The target is thioredoxin from Rudanella.

Target sequence: MHPGNSEIQPIRVPAKSTVLLIFMPPDRTDWQRSHLTDWAEAIKQRSAGALRVLKVEQANHPEVVQSFDIRQFPTLVLVQQGTERWRQEGPPNEITMALLDRQLTQ

Starting antibody Fv, numbered sequentially along each chain: VH: EVQLVQSGAEVKKPGESLRISCKGSGYSFPNYYISWVRQMPGKGLEWMGRIFMADSTTNYSPSFQGHVTLSADKSISTAYLQWSSLKASDTAIYYCARNLIRSLIDFGSWGQGTLVTVSS VL: DIQMTQSPSSLSASVGDRVTITCRASQSISFLLNWYQQKPGKAPKLLIYAASFLQSGVPSRFSGRLSGTDFTLTISSLQPEDFATYYCQQGFSAPRTFGQGTKVEIK

The two are predicted to dock like this:
Amino acid sequence: MHPGNSEIQPIRVPAKSTVLLIFMPPDRTDWQRSHLTDWAEAIKQRSAGALRVLKVEQANHPEVVQSFDIRQFPTLVLVQQGTERWRQEGPPNEITMALLDRQLTQ
Amino acid sequence: EVQLVQSGAEVKKPGESLRISCKGSGYSFPNYYISWVRQMPGKGLEWMGRIFMADSTTNYSPSFQGHVTLSADKSISTAYLQWSSLKASDTAIYYCARNLIRSLIDFGSWGQGTLVTVSS
Amino acid sequence: DIQMTQSPSSLSASVGDRVTITCRASQSISFLLNWYQQKPGKAPKLLIYAASFLQSGVPSRFSGRLSGTDFTLTISSLQPEDFATYYCQQGFSAPRTFGQGTKVEIK
């Protein structure tokens, strides 16, 4: 499921870079974390490489969590050209994919 | 566009005090950090610390803790780097750089540098 | 403190060459590595953030890659304006730390 994402991604990035950050729940609530992982893989594959997806753990990236003012887990953050353009607090739901598609086509 | 303009070059003697400045221009809310980076002659870059412009919260590199003071005046978008007693080993170029919040970019904008020469 | 070890410390190359610079972190820093270019008498300039994303206005001949704690900066076809010193820097935790630098010189 992940073999092409972290190690064999193209080194070069287009001038308009886009990344989705998924701020993972810090508690080990199995359904949320595994659901988010599966959802992240689905969105990555659907985007055919146009969208890079990174899972962010508070324990590993406390300064990133603070910098993005993350107050609810999970939170989804779309970053374009290094800066936040959109966010959704709470887990992805039935309209999240459509909202992301709208952001990506703008 | 954000620009960082630093105060001019300084020539000092050991034991003297000094404060240098870094002024931001362009559209800018104070919700950002200014970092200070030292470059000794012929050497690489060393992060000294940073200050959050909105509330003046500071973080120092352990190597510089107690040796310099960072401060800010957000009303004029200006950060300061200060020594109470300079040493010859403080001879270097000092850069300021801006970190935005809600961004993956670290040190996206840099000042032009301030040369500080401390005669030995 | 996280040590960043760059290699080589210097290299000589000709216009048109492919140049690769390596930076190794002493511990995991995830994707939080940046690359800077510095020309003599000038401030550093951000080239790449978050390991592989080009800063706005940076030519596409520059690219970044990560594998574990190893990071590379590649210049696919060296241009005259690329002769400079390059630094990596970890943005994972304080204190922020830089590699020792790699000077790219004309052969």

All structures and effects on binding described here are computed estimates that no experiment has tested.

Problem: Should heavy-chain I105G be considered a downgrade from the starting design, our first baseline?

Solution: Yes, a large predicted downgrade. Ile105 in CDR-H3 rests against target Gly82, and with glycine there the antibody has no reliable modeled placement. Losing the side chain probably removes packing and loosens the loop.

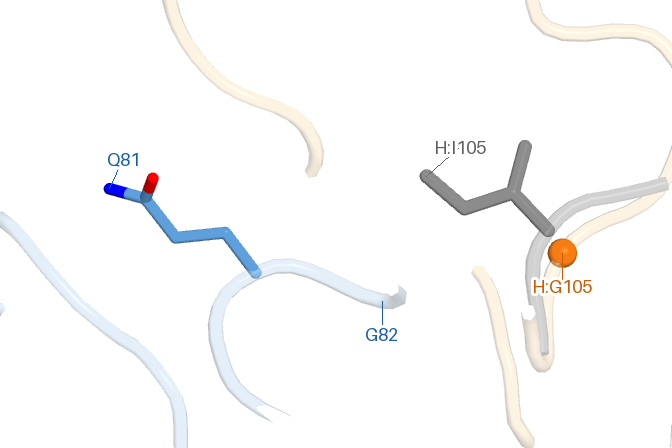
Heavy-chain I105G beside target Gln81 and Gly82, with the old side chain gray, the new one orange and target residues blue. The close-ups each come from a single predicted structure, whose polar contacts are dashed; the discussion ignores those that don't recur across predictions.

Problem: Does heavy-chain R102L/S103G with light-chain R96L make a stronger or a weaker binder than the baseline?

Solution: A far weaker one is predicted. The mutations remove Arg102's salt bridges to target Asp69 and Glu84, Arg96's bridge to target Glu63, and Ser103's hydrogen bond to the target Gly82 backbone. No dependable pose emerges, and the losses cannot be weighed separately.

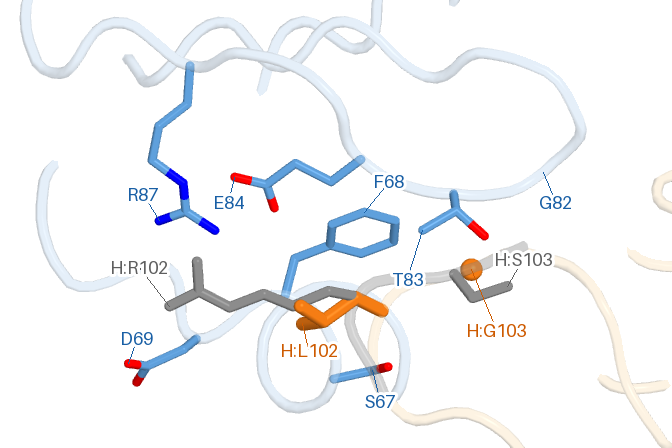
Heavy-chain R102L/S103G laid onto the baseline pose near target Asp69, Gly82 and Glu84.

Problem: What is heavy-chain I101W/I105M with light-chain F53L likely to do to binding?

Solution: It is expected to diminish it. Trp101 gains a hydrogen bond to the target Ser67 backbone and packing against Ser67 and Asp69, while Met105 still meets target Gly82. However, Phe53 covers target Val13, Ser17, Val19 and Arg52, whereas leucine reaches only Arg52. Losing the broad ring may outweigh the gains.

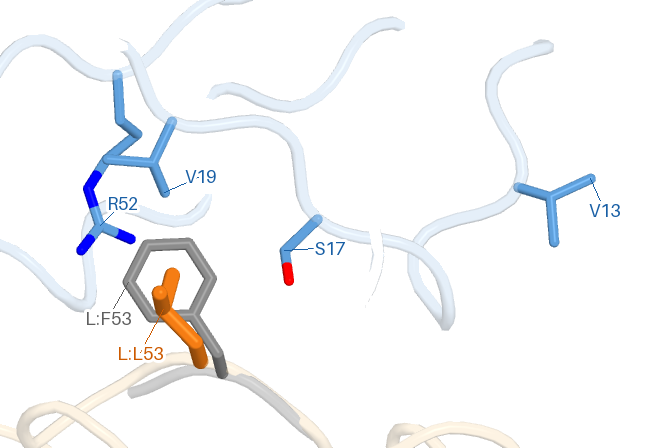
Light-chain F53L with target Val13, Ser17, Val19 and Arg52.

Problem: Assume heavy-chain I101V/R102P and light-chain F31R are introduced. Is binding predicted to drop?

Solution: Yes, sharply, leaving the pose uncertain. Arg102 pairs its backbone with those of target Ser67 and Glu84, and proline lacks both its amide hydrogen and its charge. F31R also puts a charge where phenylalanine lies against hydrophobic target Leu54. Either could contribute.

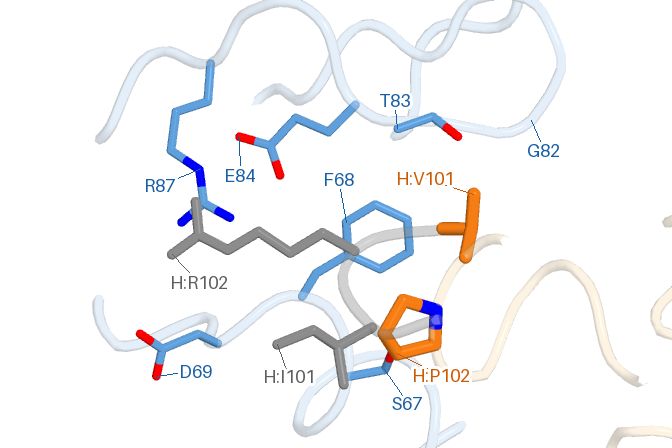
Heavy-chain I101V/R102P laid onto the baseline pose near target Ser67, Asp69 and Glu84.

Problem: Would heavy-chain R102L/I105E with light-chain S52G be worth keeping?

Solution: No, predicted binding declines greatly, with no convincing complex. Arg102's salt bridges and Ser52's hydrogen bond to target Arg52 become impossible. Glu105 also brings negative charge toward an already acidic patch, which may add to the cost.

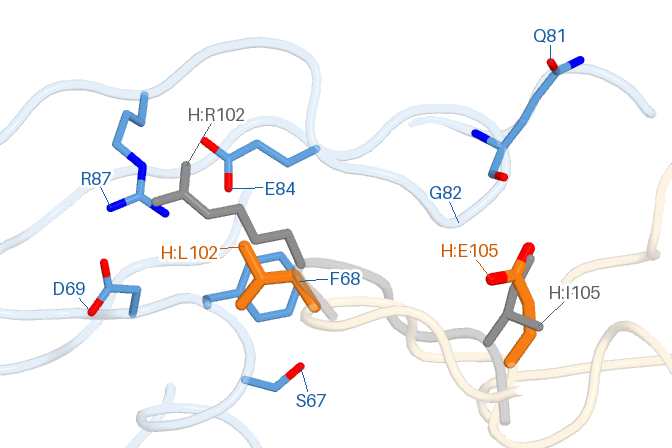
Heavy-chain R102L/I105E laid onto the baseline pose near target Asp69, Gly82 and Glu84.

Problem: Is heavy-chain L100I with light-chain F31N/Y49H a downgrade?

Solution: Yes, a severe one in the prediction, which settles on no clear pose. Framework Tyr49 hydrogen-bonds to target Ser17 and the Gly82 backbone, and the shorter histidine may not reach them. Polar Asn31 is probably also a poor partner for target Leu54.

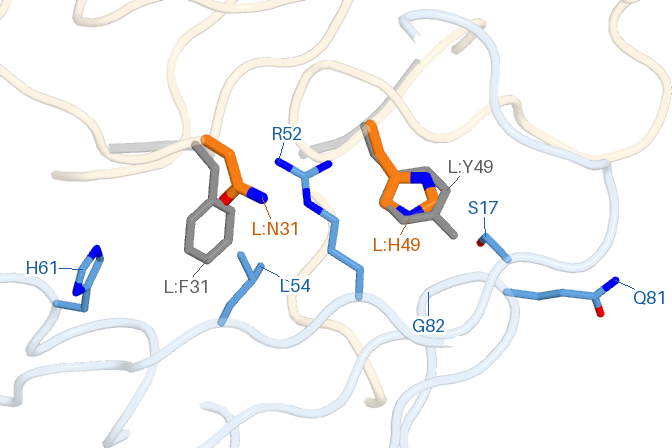
Light-chain F31N/Y49H laid onto the baseline pose near target Ser17, Leu54 and Gly82.

Problem: Which better describes heavy-chain I101L/S103L with light-chain F31L, stronger or weaker?

Solution: Much weaker, as modeled, and not reliably placed. Positions 101 and 31 stay hydrophobic, but Ser103 trades the hydroxyl that bonds to target Gly82 for nonpolar bulk. That is a plausible cause, though this step does not isolate it.

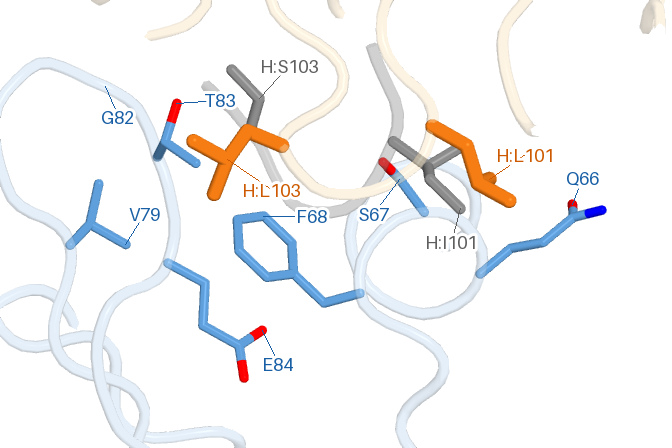
Heavy-chain I101L/S103L laid onto the baseline pose near target Ser67, Gly82 and Thr83.

Problem: How is binding likely to respond to heavy-chain R50N/L104Q with light-chain S93Y?

Solution: It is predicted to fall steeply, with no trustworthy pose. Leu104 sits among target Leu21, Phe68 and Val79, a hydrophobic pocket that probably cannot satisfy glutamine's polar amide. The other mutations alter residues bordering target Glu63.

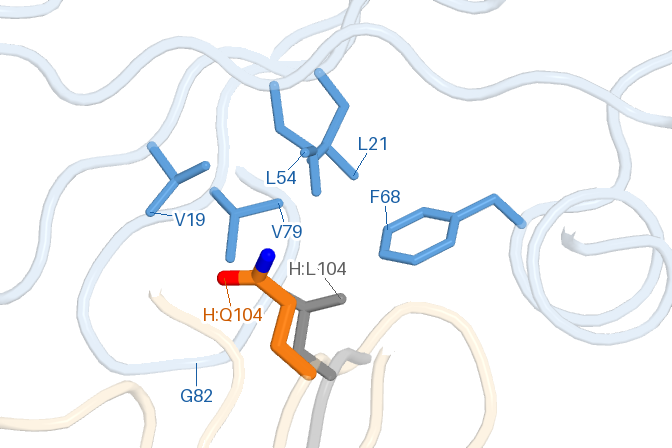
Heavy-chain L104Q with target Val19, Leu21, Phe68 and Val79.

Problem: Suppose we introduce heavy-chain S103R and light-chain L32K/F53H. Does predicted binding drop?

Solution: Yes, heavily. Long, charged side chains replace Ser103 at target Gly82 and Leu32 at target Val64, while Phe53's ring becomes smaller and more polar. Crowding and buried charge are possible causes, but the pose is too uncertain to show them.

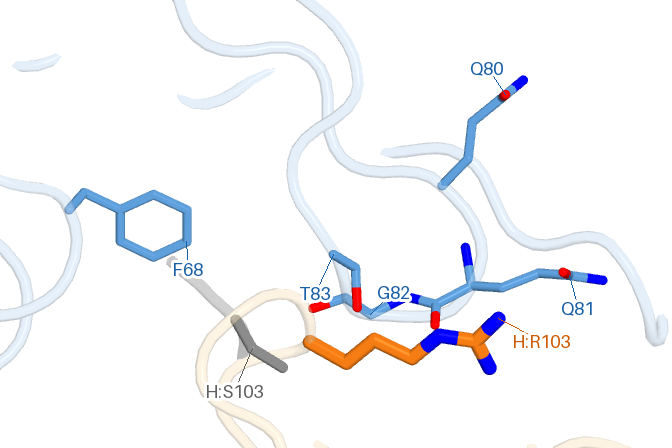
Heavy-chain S103R laid onto the baseline pose near target Gln81, Gly82 and Thr83.

Problem: If heavy-chain S103E and light-chain Y49S/F53I were adopted, would they be worth keeping?

Solution: No, computed binding is far poorer and the placement unresolved. The aromatic rings flanking target Ser17 disappear, and glutamate cannot ordinarily donate the hydrogen bond that serine can offer the target Gly82 backbone.

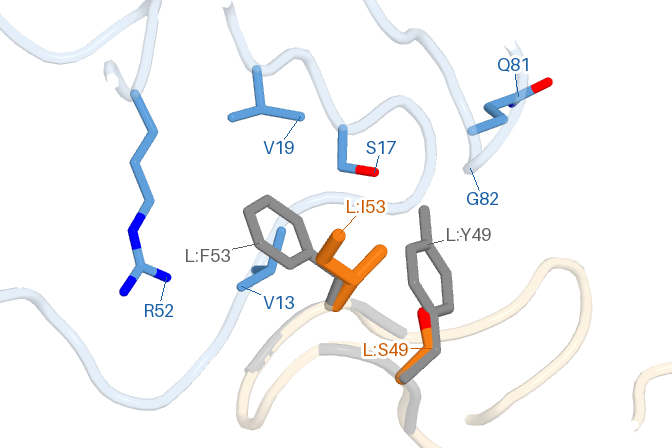
Light-chain Y49S/F53I laid onto the baseline pose near target Ser17, Val19, Arg52 and Gly82.

Problem: Should heavy-chain R50T with light-chain Y49P/L54N count as a downgrade?

Solution: Yes, a major predicted downgrade, without a credible pose. Proline cannot reproduce Tyr49's hydrogen bonds and may distort the framework strand. The accompanying mutations change residues that lie near target Glu63, Val13 and Ala15.

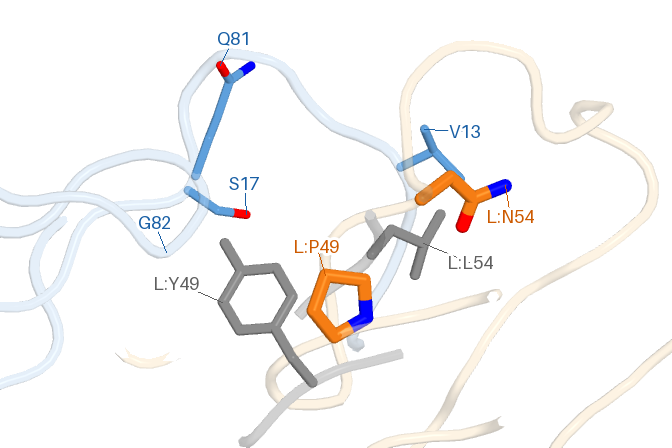
Light-chain Y49P/L54N with target Val13, Ser17, Gln81 and Gly82.

Problem: Is the light-chain F92N variant a stronger or a weaker binder than the baseline?

Solution: A stronger one is predicted, and it becomes the baseline. In CDR-L3, Phe92 leans on target Asn60, whereas Asn92 hydrogen-bonds to target His61. Light-chain Leu32 also gains packing against that histidine. A small amide seems to suit this polar patch better than a ring.

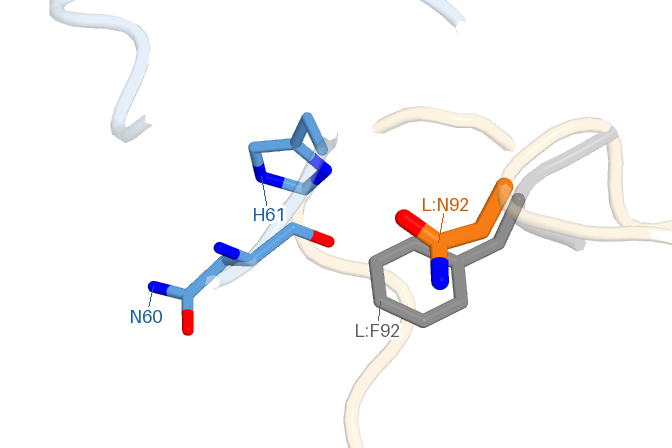
Light-chain F92N with target Asn60 and His61.

Problem: What is heavy-chain S103V likely to do to binding?

Solution: It is expected to diminish it greatly. Valine touches target Gly82 and Thr83 but loses serine's hydrogen bond. Elsewhere, heavy-chain Leu104 shifts from target Leu21 to Val19, heavy-chain Arg50 loses a salt bridge to target Glu63, and light-chain Ser30 loses its hydrogen bond to target His61. A new bond from the light-chain Ala50 backbone to target Arg52 does not compensate. This lone mutation suggests that Ser103 helps seat the whole interface.

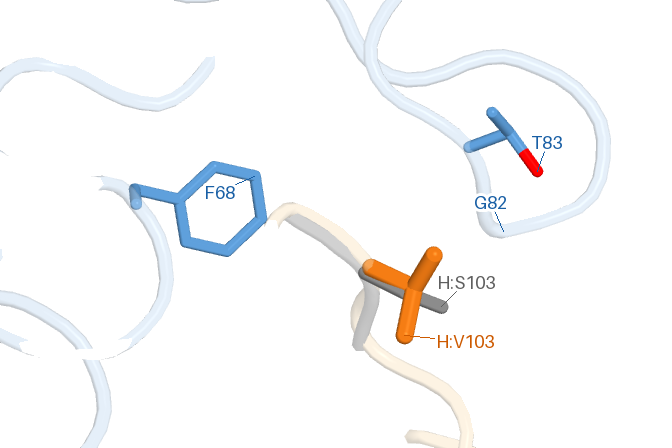
Heavy-chain S103V with target Phe68, Gly82 and Thr83.

Problem: Assume light-chain S52D/S93T/P95S is introduced. Is binding predicted to drop?

Solution: No, it is predicted to rise, and all three mutations join the baseline. Asp52 turns a hydrogen bond with target Arg52 into a salt bridge, a plausible but unisolated source of the gain. Thr93 only grazes target Glu63, and Ser95 makes no lasting contact. Nearby, Asn92 bonds to the target Asn60 backbone and Arg96 adds packing against Glu63. Meanwhile, light-chain Ala94 loses a hydrogen bond to Glu63, and heavy-chain Arg102 loses one to target Ser67.

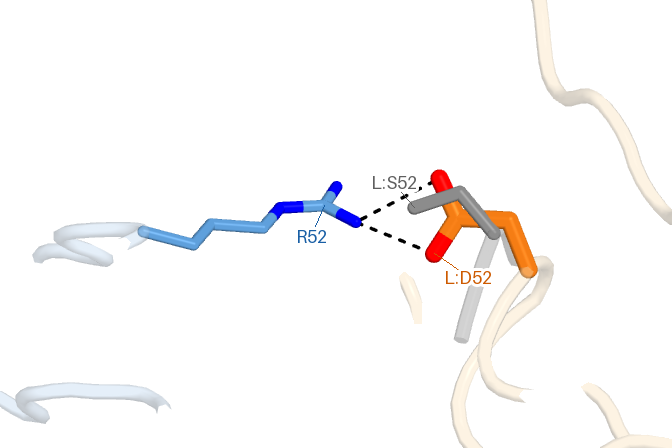
Light-chain S52D with target Arg52.

Problem: Would heavy-chain I101N with light-chain D52S/N92Y be worth adopting?

Solution: No, modeled binding declines sharply. Asn101 settles against target Ser67, but the salt bridge to target Arg52 reverts to a hydrogen bond. Tyr92 keeps the bond to target Asn60 and loses the one to His61. Undoing these recent gains probably contributes to the fall.

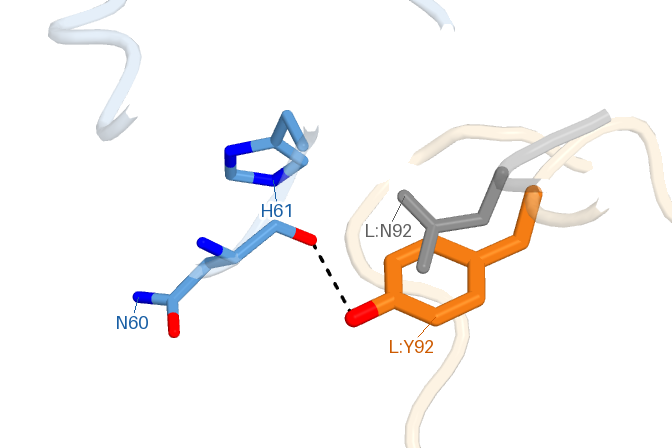
Light-chain N92Y with target Asn60 and His61.

Problem: Is heavy-chain M53L/L100P/I101K a downgrade from the baseline?

Solution: No, it is a predicted upgrade and becomes the baseline. Where Ile101 merely brushes target Ser67, Lys101 lies against it and forms a salt bridge with target Asp69. Heavy-chain Arg102 adds packing against Asp69, though light-chain Asn92 loses its bond to target Asn60. The added charge may explain the gain, but Pro100 and Leu53, with little or no target contact, could help indirectly.

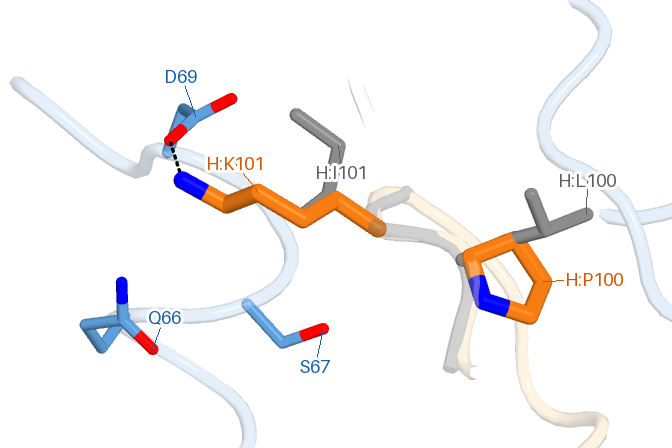
Heavy-chain L100P/I101K with target Gln66, Ser67 and Asp69.

Problem: Does light-chain I29L/Y49F/D52E give a stronger or a weaker binder?

Solution: Neither; predicted binding is about equal, so the baseline stays. Glu52 preserves the salt bridge to target Arg52. Phe49 gives up the hydrogen bond to target Gly82 but rests against Gln81 and Gly82, and Leu29 scarcely reaches target His61. New contacts from light-chain Leu32 to His61 and from Asn92 to target Asn60 may offset the missing hydroxyl.

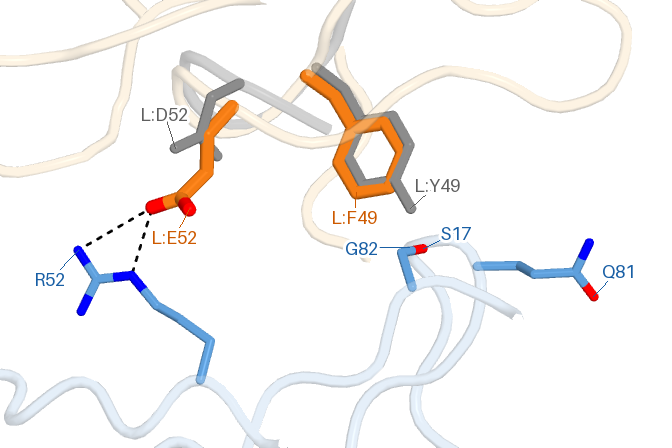
Light-chain Y49F/D52E with target Ser17, Arg52, Gln81 and Gly82.

The best design carries heavy-chain M53L/L100P/I101K and light-chain S52D/F92N/S93T/P95S. It is predicted to bind far better than the start, with a confidently modeled interface.

Final sequence: VH: EVQLVQSGAEVKKPGESLRISCKGSGYSFPNYYISWVRQMPGKGLEWMGRIFLADSTTNYSPSFQGHVTLSADKSISTAYLQWSSLKASDTAIYYCARNPKRSLIDFGSWGQGTLVTVSS VL: DIQMTQSPSSLSASVGDRVTITCRASQSISFLLNWYQQKPGKAPKLLIYAADFLQSGVPSRFSGRLSGTDFTLTISSLQPEDFATYYCQQGNTASRTFGQGTKVEIK

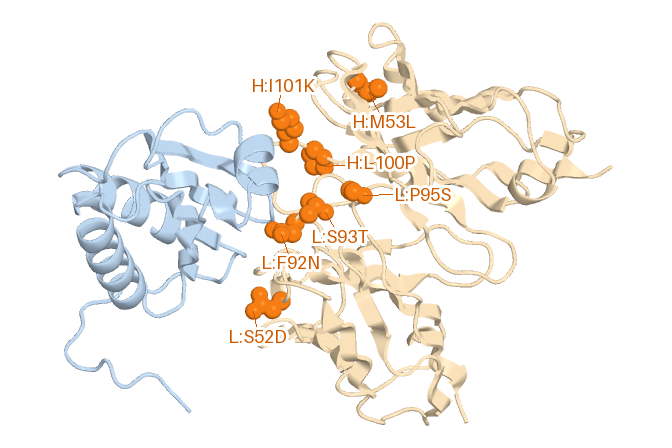
The final complex, with the target pale blue, the binder pale orange and side chains that differ from the start as orange spheres.

The predictions favor a preserved CDR-H3 core. Heavy-chain Arg102 bridges target Asp69 and Glu84, the small hydroxyl-bearing Ser103 bonds to target Gly82, Leu104 fills the hydrophobic pocket, and Ile105 packs alongside. The evidence is most direct for Ser103 and Ile105, each mutated alone.

Around that core, they favor complementary charges: heavy-chain Lys101 at target Asp69, an acidic light-chain residue 52 at target Arg52, and heavy-chain Arg50 and light-chain Arg96 at target Glu63. The light chain also fares best with a small polar residue at 92, aromatic rings at 31, 49 and 53, and a hydrophobic residue at 32, although only position 92 is tested alone. The predictions argue against replacing heavy-chain Ser103, putting glycine or proline into the core, removing the paired arginines, or placing polar groups against the target's hydrophobic patches.